Side-chain preferences of a minibinder against an AAA family ATPase

The target is an AAA family ATPase from Actinomycetes, possibly a single domain of the full protein. Its binding site is largely helical, with a short strand and adjoining loops, and mixes hydrophobic patches with charged side chains. All structures, contacts and changes in binding described here are computational predictions, not measurements.

Target sequence: MTACALMLIGGGSGVGKTTVAWEVSVLLKERSTAHCLIEGDFMDQIHPAPADDPQRAAITERNTAAVWANYAALGQRRLIYTNTMSILDGPMIRRAMGGGEIHTTHVLLTAEESTVRARLARREIGSQLAPHIASSLRNARLLDRDAPTGTVRVPTDDRPVREIAHDVLRAAGW

Starting minibinder, 76 residues: QSLFDDDLADLVVRMHLRAQEFRQELRDQGFPLDGDGRISREEFRRMARDAFSPFANADLVEAFLNLLARQYTFAR

Predicted structure:
């Protein structure tokens, strides 16, 4: 059995998770390194939440497993997974990948409060901007507190995205 | 409800792949993630609706469009 690698990219809204993950993928493509990307926010878009799964954890695991199975069937062995809380979801994602030997890297993207406010304001999310900022900062504190041992923290303030992506790749050893 | 709809899981797989293709298509046209705001919100949603037009589940399509839109900066 060939070992798989898992890169978990987490952080509050506004730290640049999707932008960084996309740039990591670009860098891997430039190196001809096979990989795939799953975005956790796409895995749980059901309303209402199932009665026996109010946090959508089971539906997320099932959908992630289905997406990964398609990629693994094509020979993929490197997965980038993004979600706000992804660095806390390692066991669920590893189960979705079928278990076994999976080398997991936990990356927590960070940004100062002023940067988060500025980035979220640029996206113009209407009357929900203030609650969204508050939620993002709360999640950033929770992630910093609860990050697994060995989590690599990567600041995103005032840095080119490509430089940040290089730091993320270096952390994973990909 | 303990059963997961197999059709739903298949739909999520296909739509997730389509979303990744759509972002690549936008990048190829000069509209990168978190870019310079050269695309209007209205134009983005029109393009995204067209990209997802083969999918019949309107509520899921709308959710995916909203997730995609959050990843972009739009012209004013």
């Amino acid at each position: 059995m060939t070992a798989c690698a898992l890169m978990l990219i987490g952080g509050g809204s506004g730290v640049g998770k999707t932008t960084v993950a996309w740039e990591v993928s670009v860098l891997l493509k430039e190196r001809s390194t096979a990989h795939c990307l799953i975005e956790g926010d796409f895995m749980d878009q059901i309303h209402p939440a199932p009665a026996d799964d109010p946090q959508r954890a089971a539906i997320t695991e099932r959908n992630t497993a289905a997406v990964w199975a398609n990629y693994a069937a094509l020979g993929q062995r490197r997965l980038i997974y993004t979600n706000t809380m992804s660095i806390l979801d390692g066991p669920m994602i590893r189960r979705a990948m079928g278990g076994g030997e999976i080398h997991t890297t936990h990356v927590l993207l960070t940004a100062e409060e002023s940067t988060v406010r500025a980035r979220l304001a640029r996206r113009e999310i209407g009357s929900q901007l203030a609650p969204h900022i508050a939620s993002s900062l709360r999640n950033a504190r929770l992630l910093d507190r609860d990050a697994p041992t060995g989590t690599v923290r990567v600041p995103t303030d005032d840095r080119p995205v490509r430089e940040i992506a290089h730091d993320v790749l270096r952390a994973a050893g990909w | 409800q303990s059963l997961f709809d197999d059709d739903l899981a298949d739909l999520v797989v296909r739509m997730h792949l389509r979303a990744q293709e759509f972002r690549q298509e936008l990048r190829d046209q000069g509209f990168p993630l978190d870019g310079d705001g050269r695309i209007s919100r209205e134009e983005f949603r029109r393009m995204a609706r067209d990209a997802f037009s083969p999918f019949a589940n309107a509520d899921l399509v709308e959710a995916f469009l909203n997730l995609l839109a959050r990843q972009y900066t739009f012209a004013r």

The binder's first helix runs across target Trp22, Glu39, Phe42 and Met43, while its third helix covers target Phe42 and Gln45. Binder loops reach target Thr18, Thr19, Arg62 and Arg122. Each mutant is built on the running best, initially this starting design, and compared with it.

1. The first mutant swaps binder Leu67 to Ser, Leu68 to Met, Arg70 to Asp and Gln71 to His. In this stretch of the third helix, both leucines rest on target Phe42, the Arg70 backbone hydrogen-bonds to target Arg123, and Gln71 bonds to target Glu39. Predicted binding moves downward, and the starting design is retained. No reliable pose emerges. Reduced hydrophobic cover for target Phe42 may contribute, but the swaps cannot be separated.

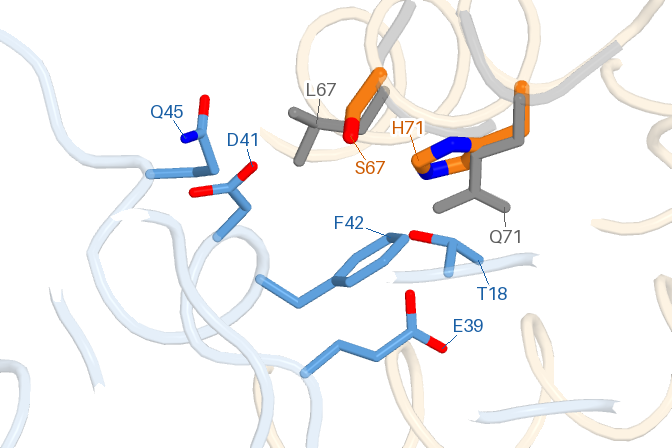
Binder Gln71 to His and Leu67 to Ser, overlaid on the earlier pose near target Thr18, Glu39, Asp41, Phe42 and Gln45, with old side chains gray, new ones orange and target residues blue. Here and below, any dashes link polar atoms that lie close in one sampled model; the description keeps to bonds found in a majority of the models.

2. Binder Leu8, which grazes target Ile46 from the first helix, goes to Tyr, and Asp34, a loop residue hydrogen-bonded to target Thr19, goes to Glu. Upon these swaps, the complex is predicted to form more readily, and both are carried forward. Tyr8 bonds to the backbone of target Gln45 and lies against target Ile59, while Glu34 keeps the old bond. Binder His16 and Leu17 lose their packing on target Glu39 and Tyr71, respectively. Tyrosine's reach and hydroxyl plausibly explain the gain, though neither swap is tested alone.

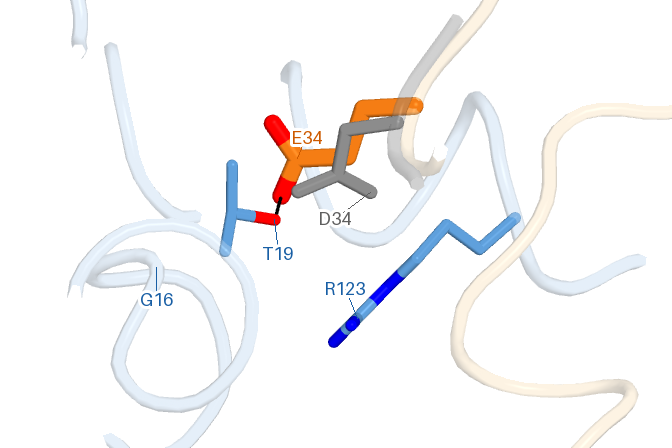
Binder Asp34 to Glu, with target Gly16, Thr19 and Arg123.

3. The swaps are binder Phe4 to Met, Glu34 to Leu, Leu60 to Phe and Phe64 to Arg. Phe4 touches target Arg62, Glu34 bonds to target Thr19, and the other two lean from the third helix onto target Gln45, with Phe64 also covering target Phe42. Carrying these swaps, the modelled complex appears far less stable than the running best, which stands. Its arrangement is uncertain, but replacing an aromatic ring with a charge beside target Phe42 is one likely cost.

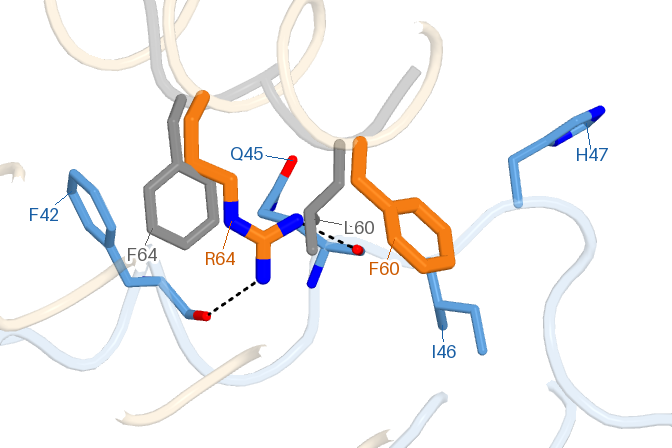
Binder Phe64 to Arg and Leu60 to Phe, with target Phe42, Gln45, Ile46 and His47.

4. This mutant takes binder Leu3 to Tyr, Val12 to Ala, Gln20 to His and Arg41 to Ile. Leu3 contacts target Pro50 and Ile59, Val12 sits on target Met43 and Asn63, Gln20 bonds to the target Leu37 backbone, and Arg41 brushes target Arg123. Computed binding falls steeply, and the swaps are dropped. With no dependable pose, the cause stays open, although alanine would fill less of the space beside target Met43.

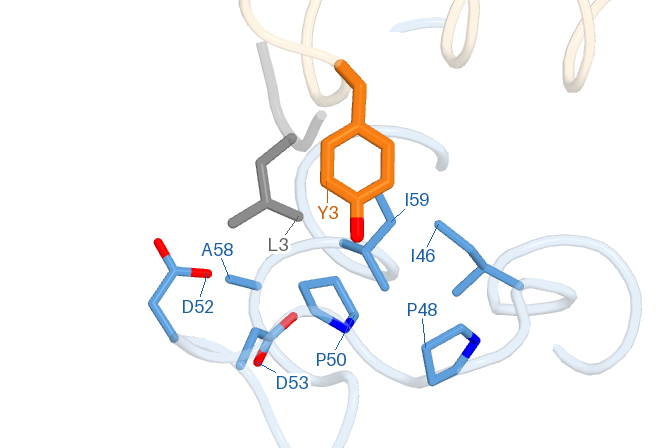
Binder Leu3 to Tyr, overlaid on the earlier pose near target Ile46, Pro50, Asp53 and Ile59.

5. Binder Arg23, a first-helix residue salt-bridged to target Glu39, becomes Lys. Upon this swap, the complex is expected to form far more readily, and the mutant becomes the running best. Lys23 keeps the salt bridge and also packs against target Trp22, a contact the arginine has in the starting design but lacks in the immediate parent. The slimmer lysine probably suits the combined task of meeting the acid and lying along the ring.

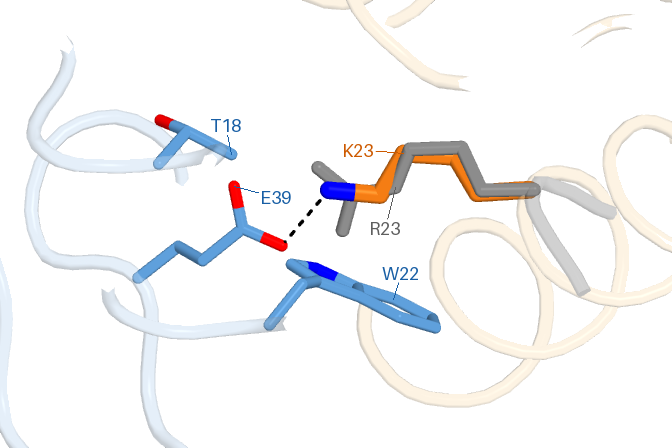
Binder Arg23 to Lys, with target Thr18, Trp22 and Glu39.

6. Binder Gln20, which now touches target Trp22 as well as bonding to the target Leu37 backbone, changes to Glu. Carrying Glu20, the modelled complex appears much less stable than the running best, so glutamine stays. No trustworthy pose is found. Because the two side chains are nearly identical in shape, the likely problem is a negative charge that is hard to bury and lies near target Glu39.

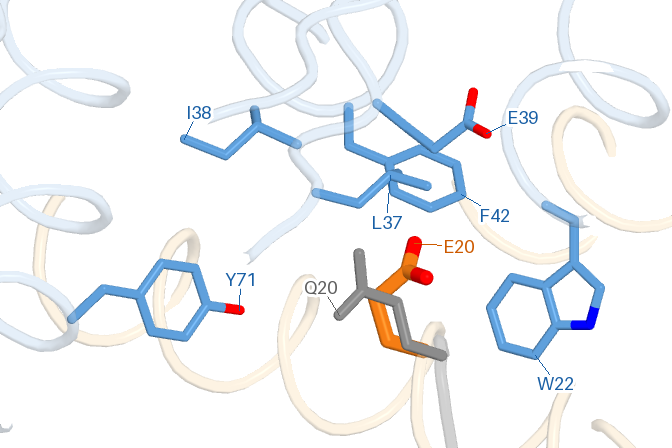
Binder Gln20 to Glu, with target Trp22, Leu37, Glu39, Phe42 and Tyr71.

7. Binder Leu67, set against target Asp41, Phe42 and Gln45, is swapped to Val. Predicted binding moves upward, and the swap is kept. Valine touches the same residues, so the contacts do not explain the gain. A compact side chain that remains hydrophobic may simply fit more comfortably.

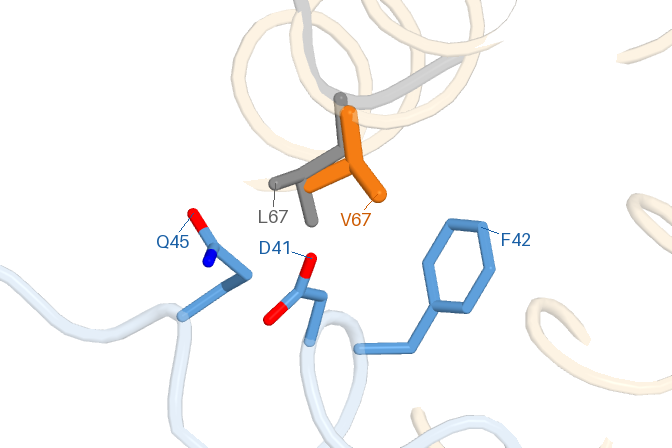
Binder Leu67 to Val, with target Asp41, Phe42 and Gln45.

8. Binder Val12, on target Met43 and Asn63, goes to Leu, and Leu33, a loop residue on target Thr18 and Trp22, goes to Gln. Upon these swaps, the complex is predicted to form far less readily, and neither is retained. Leu12 keeps the same neighbours, while Gln33 bonds to target Thr18 but leaves Trp22. Elsewhere, binder Gln20 gains a bond to target Tyr71, and binder Phe64 parts from target Gln45. Crowding at binder position 12 or lost cover on the tryptophan could be responsible.

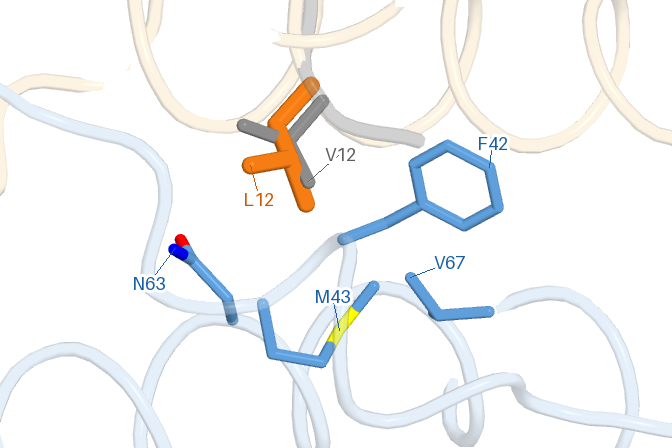
Binder Val12 to Leu, with target Phe42, Met43, Asn63 and Val67.

9. Binder Phe64, packed against target Phe42 and Gln45, becomes Ser. Carrying Ser64, the modelled complex appears far less stable than the running best, and the swap is discarded. Serine hydrogen-bonds to target Gln45 through both backbone and side chain, but no longer reaches Phe42, and binder Gln20 slips off target Trp22. The polar bonds apparently cannot repay the loss of a large hydrophobic surface.

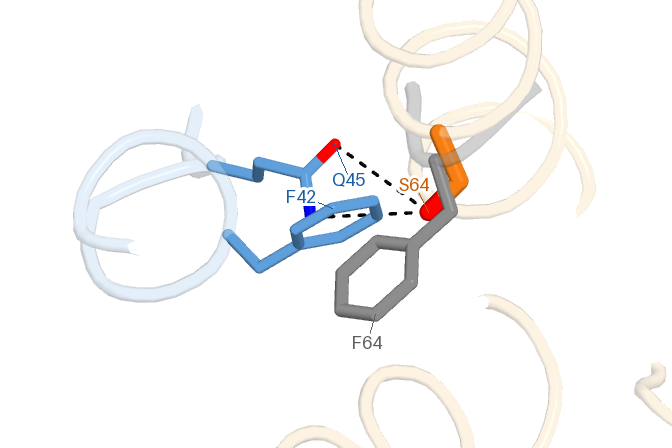
Binder Phe64 to Ser, with target Phe42 and Gln45.

10. This mutant changes binder Val12 to Tyr and Lys23 to His. The valine meets target Met43 and Asn63, and the lysine spans target Trp22 and Glu39. Computed binding drops sharply, leaving the running best in place. The pose is unresolved. Tyrosine may be too bulky here, and histidine, shorter and mostly uncharged, is a poor salt-bridge partner.

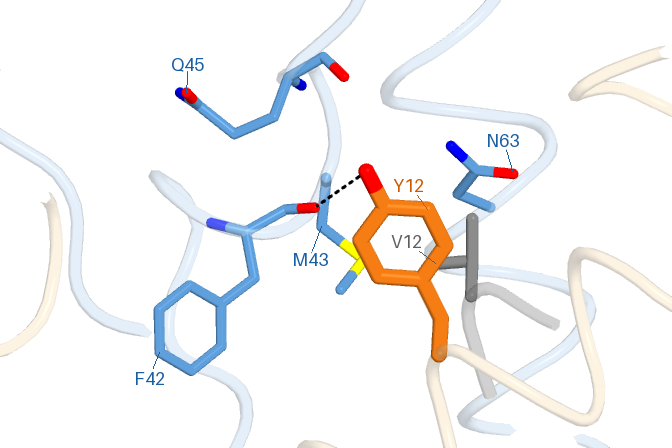
Binder Val12 to Tyr, with target Phe42, Met43, Gln45 and Asn63.

11. The swaps are binder Phe4 to Tyr, Gln20 to Met, Glu34 to Asp and Ala63 to Arg. Phe4 has no persistent contact at this stage, Gln20 meets target Trp22 and the Leu37 backbone, Glu34 bonds to target Thr19, and Ala63 touches target Gln45. Upon these swaps, the complex is expected to form more readily, and all are carried forward. Tyr4 bonds to target Asp53, packs on target Ile59 and Arg62, and bonds to that arginine through its own backbone. Met20 settles on target Glu39 and Phe42, Arg63 extends to target His47, and Asp34 touches target Thr19 without the bond. No swap can be credited alone, but the glutamine's backbone bond appears dispensable in this combination.

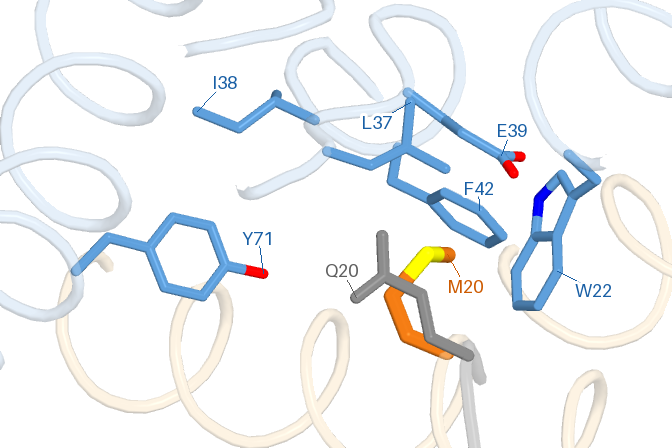
Binder Gln20 to Met, with target Trp22, Leu37, Glu39, Phe42 and Tyr71.

12. Binder Thr73, resting on target Arg122 from the C-terminal loop, goes to Leu. Carrying Leu73, the modelled complex appears less stable than the running best, so threonine remains. Leucine touches both target Arg122 and Arg123, while binder Leu3 gains target Ile46 and binder Met20 gains target Trp22. These added contacts do not account for the decline; perhaps this charged edge prefers a small polar neighbour.

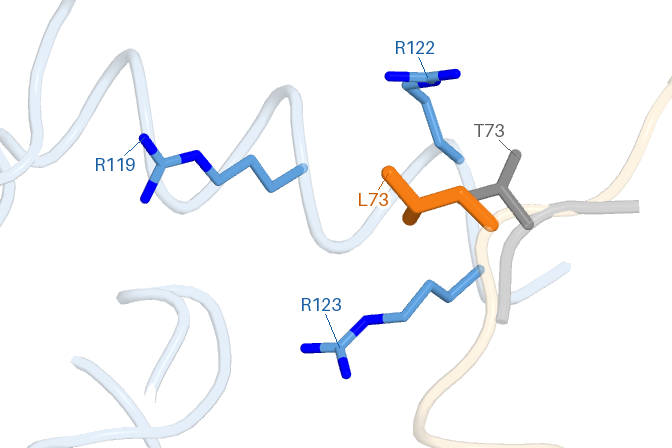
Binder Thr73 to Leu, with target Arg119, Arg122 and Arg123.

13. Binder Ala9, just within reach of target Asn63 and Ala66, becomes Ser, and Asp59, without a lasting contact from the third helix, becomes Glu. Predicted binding stays about level, and the pair is not adopted. Ser9 bonds to target Arg62 and Asn63, and Glu59 skims target His47. The new bonds may only replace ones otherwise made with water.

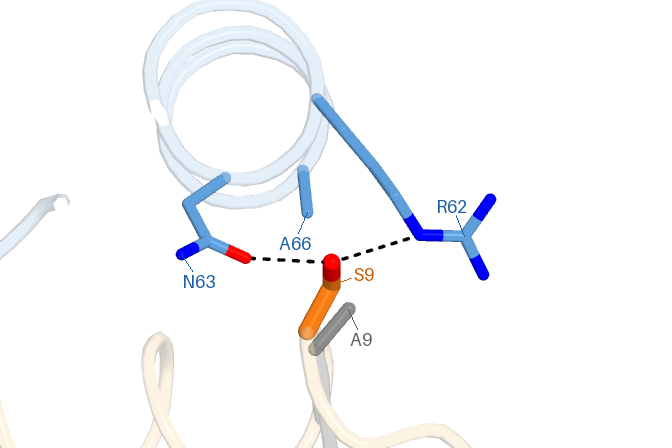
Binder Ala9 to Ser, with target Arg62, Asn63 and Ala66.

14. Binder Asp59, still clear of the target, goes to Glu alone. Upon this swap, the complex is predicted to form about as readily, and the running best is unchanged. Glu59 again only grazes target His47, and binder Leu3 picks up target Ile46. The position seems peripheral, and comparison with the preceding mutant suggests that Ser9 is also roughly neutral.

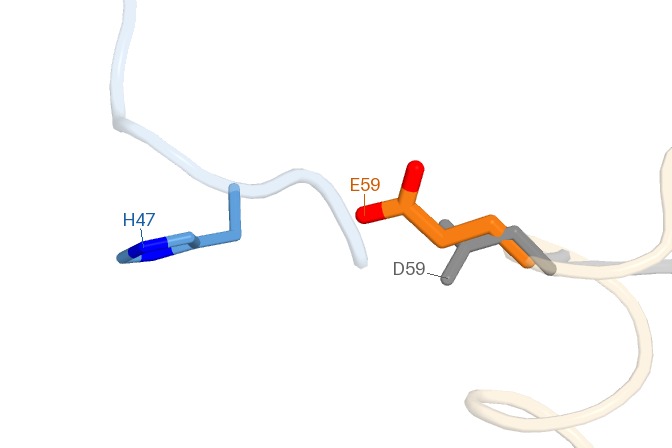
Binder Asp59 to Glu, with target His47.

15. This mutant swaps binder Leu3 to Phe, Tyr8 to Phe, Lys23 to Leu and Leu60 to Phe. Leu3 touches target Pro50, Tyr8 meets target Ile59 and the Gln45 backbone, Lys23 engages target Trp22 and Glu39, and Leu60 rests on target Gln45. Carrying these swaps, the modelled complex appears far less stable than the running best, and they are rejected. No credible pose results. Removing the tyrosine hydroxyl and the lysine charge probably matters, though added bulk may also contribute.

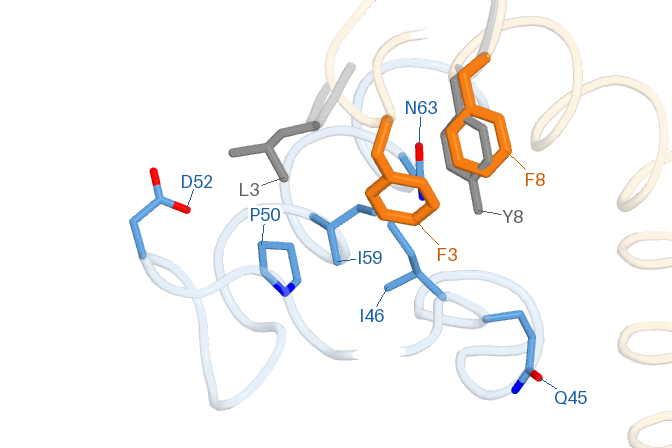
Binder Leu3 to Phe and Tyr8 to Phe, overlaid on the earlier pose near target Gln45, Ile46, Pro50 and Ile59.

The best design overall is mutant 11, which has a confidently modelled interface and is predicted to bind far better than the start. It carries Tyr4, Tyr8, Met20, Lys23, Arg63 and Val67, with position 34 returned to Asp.

Final sequence: QSLYDDDYADLVVRMHLRAMEFKQELRDQGFPLDGDGRISREEFRRMARDAFSPFANADLVERFLNVLARQYTFAR

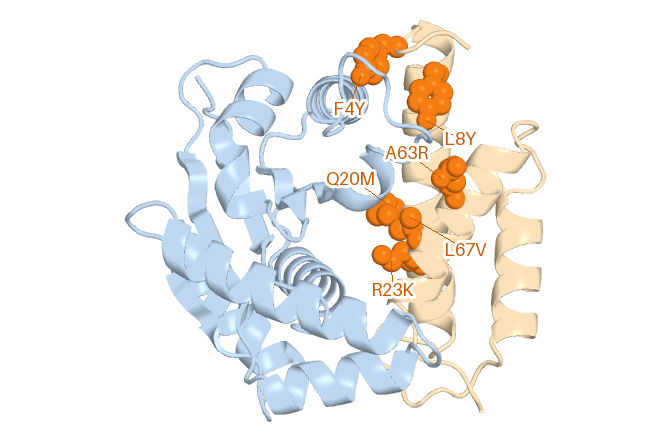
The final complex, with the target pale blue, the binder pale orange and side chains that differ from the start as orange spheres.

The predictions favor hydrophobic cover around target Phe42, supplied by binder Phe64, Val67, Leu68 and Met20, with binder His16 alongside. They favor lysine at binder position 23, pairing with target Glu39 while lying on Trp22. Single swaps support Lys23, Phe64 and Val67 directly. Evidence from combined swaps is weaker, but points to valine at binder position 12 against target Met43, leucine at 33 against target Trp22, and tyrosines at 4 and 8, which pack on target Ile59 while forming hydrogen bonds. The predictions argue against an acid at binder position 20, a polar replacement for Phe64, and leucine in place of Thr73. Extra contacts at the rim do not by themselves improve computed binding.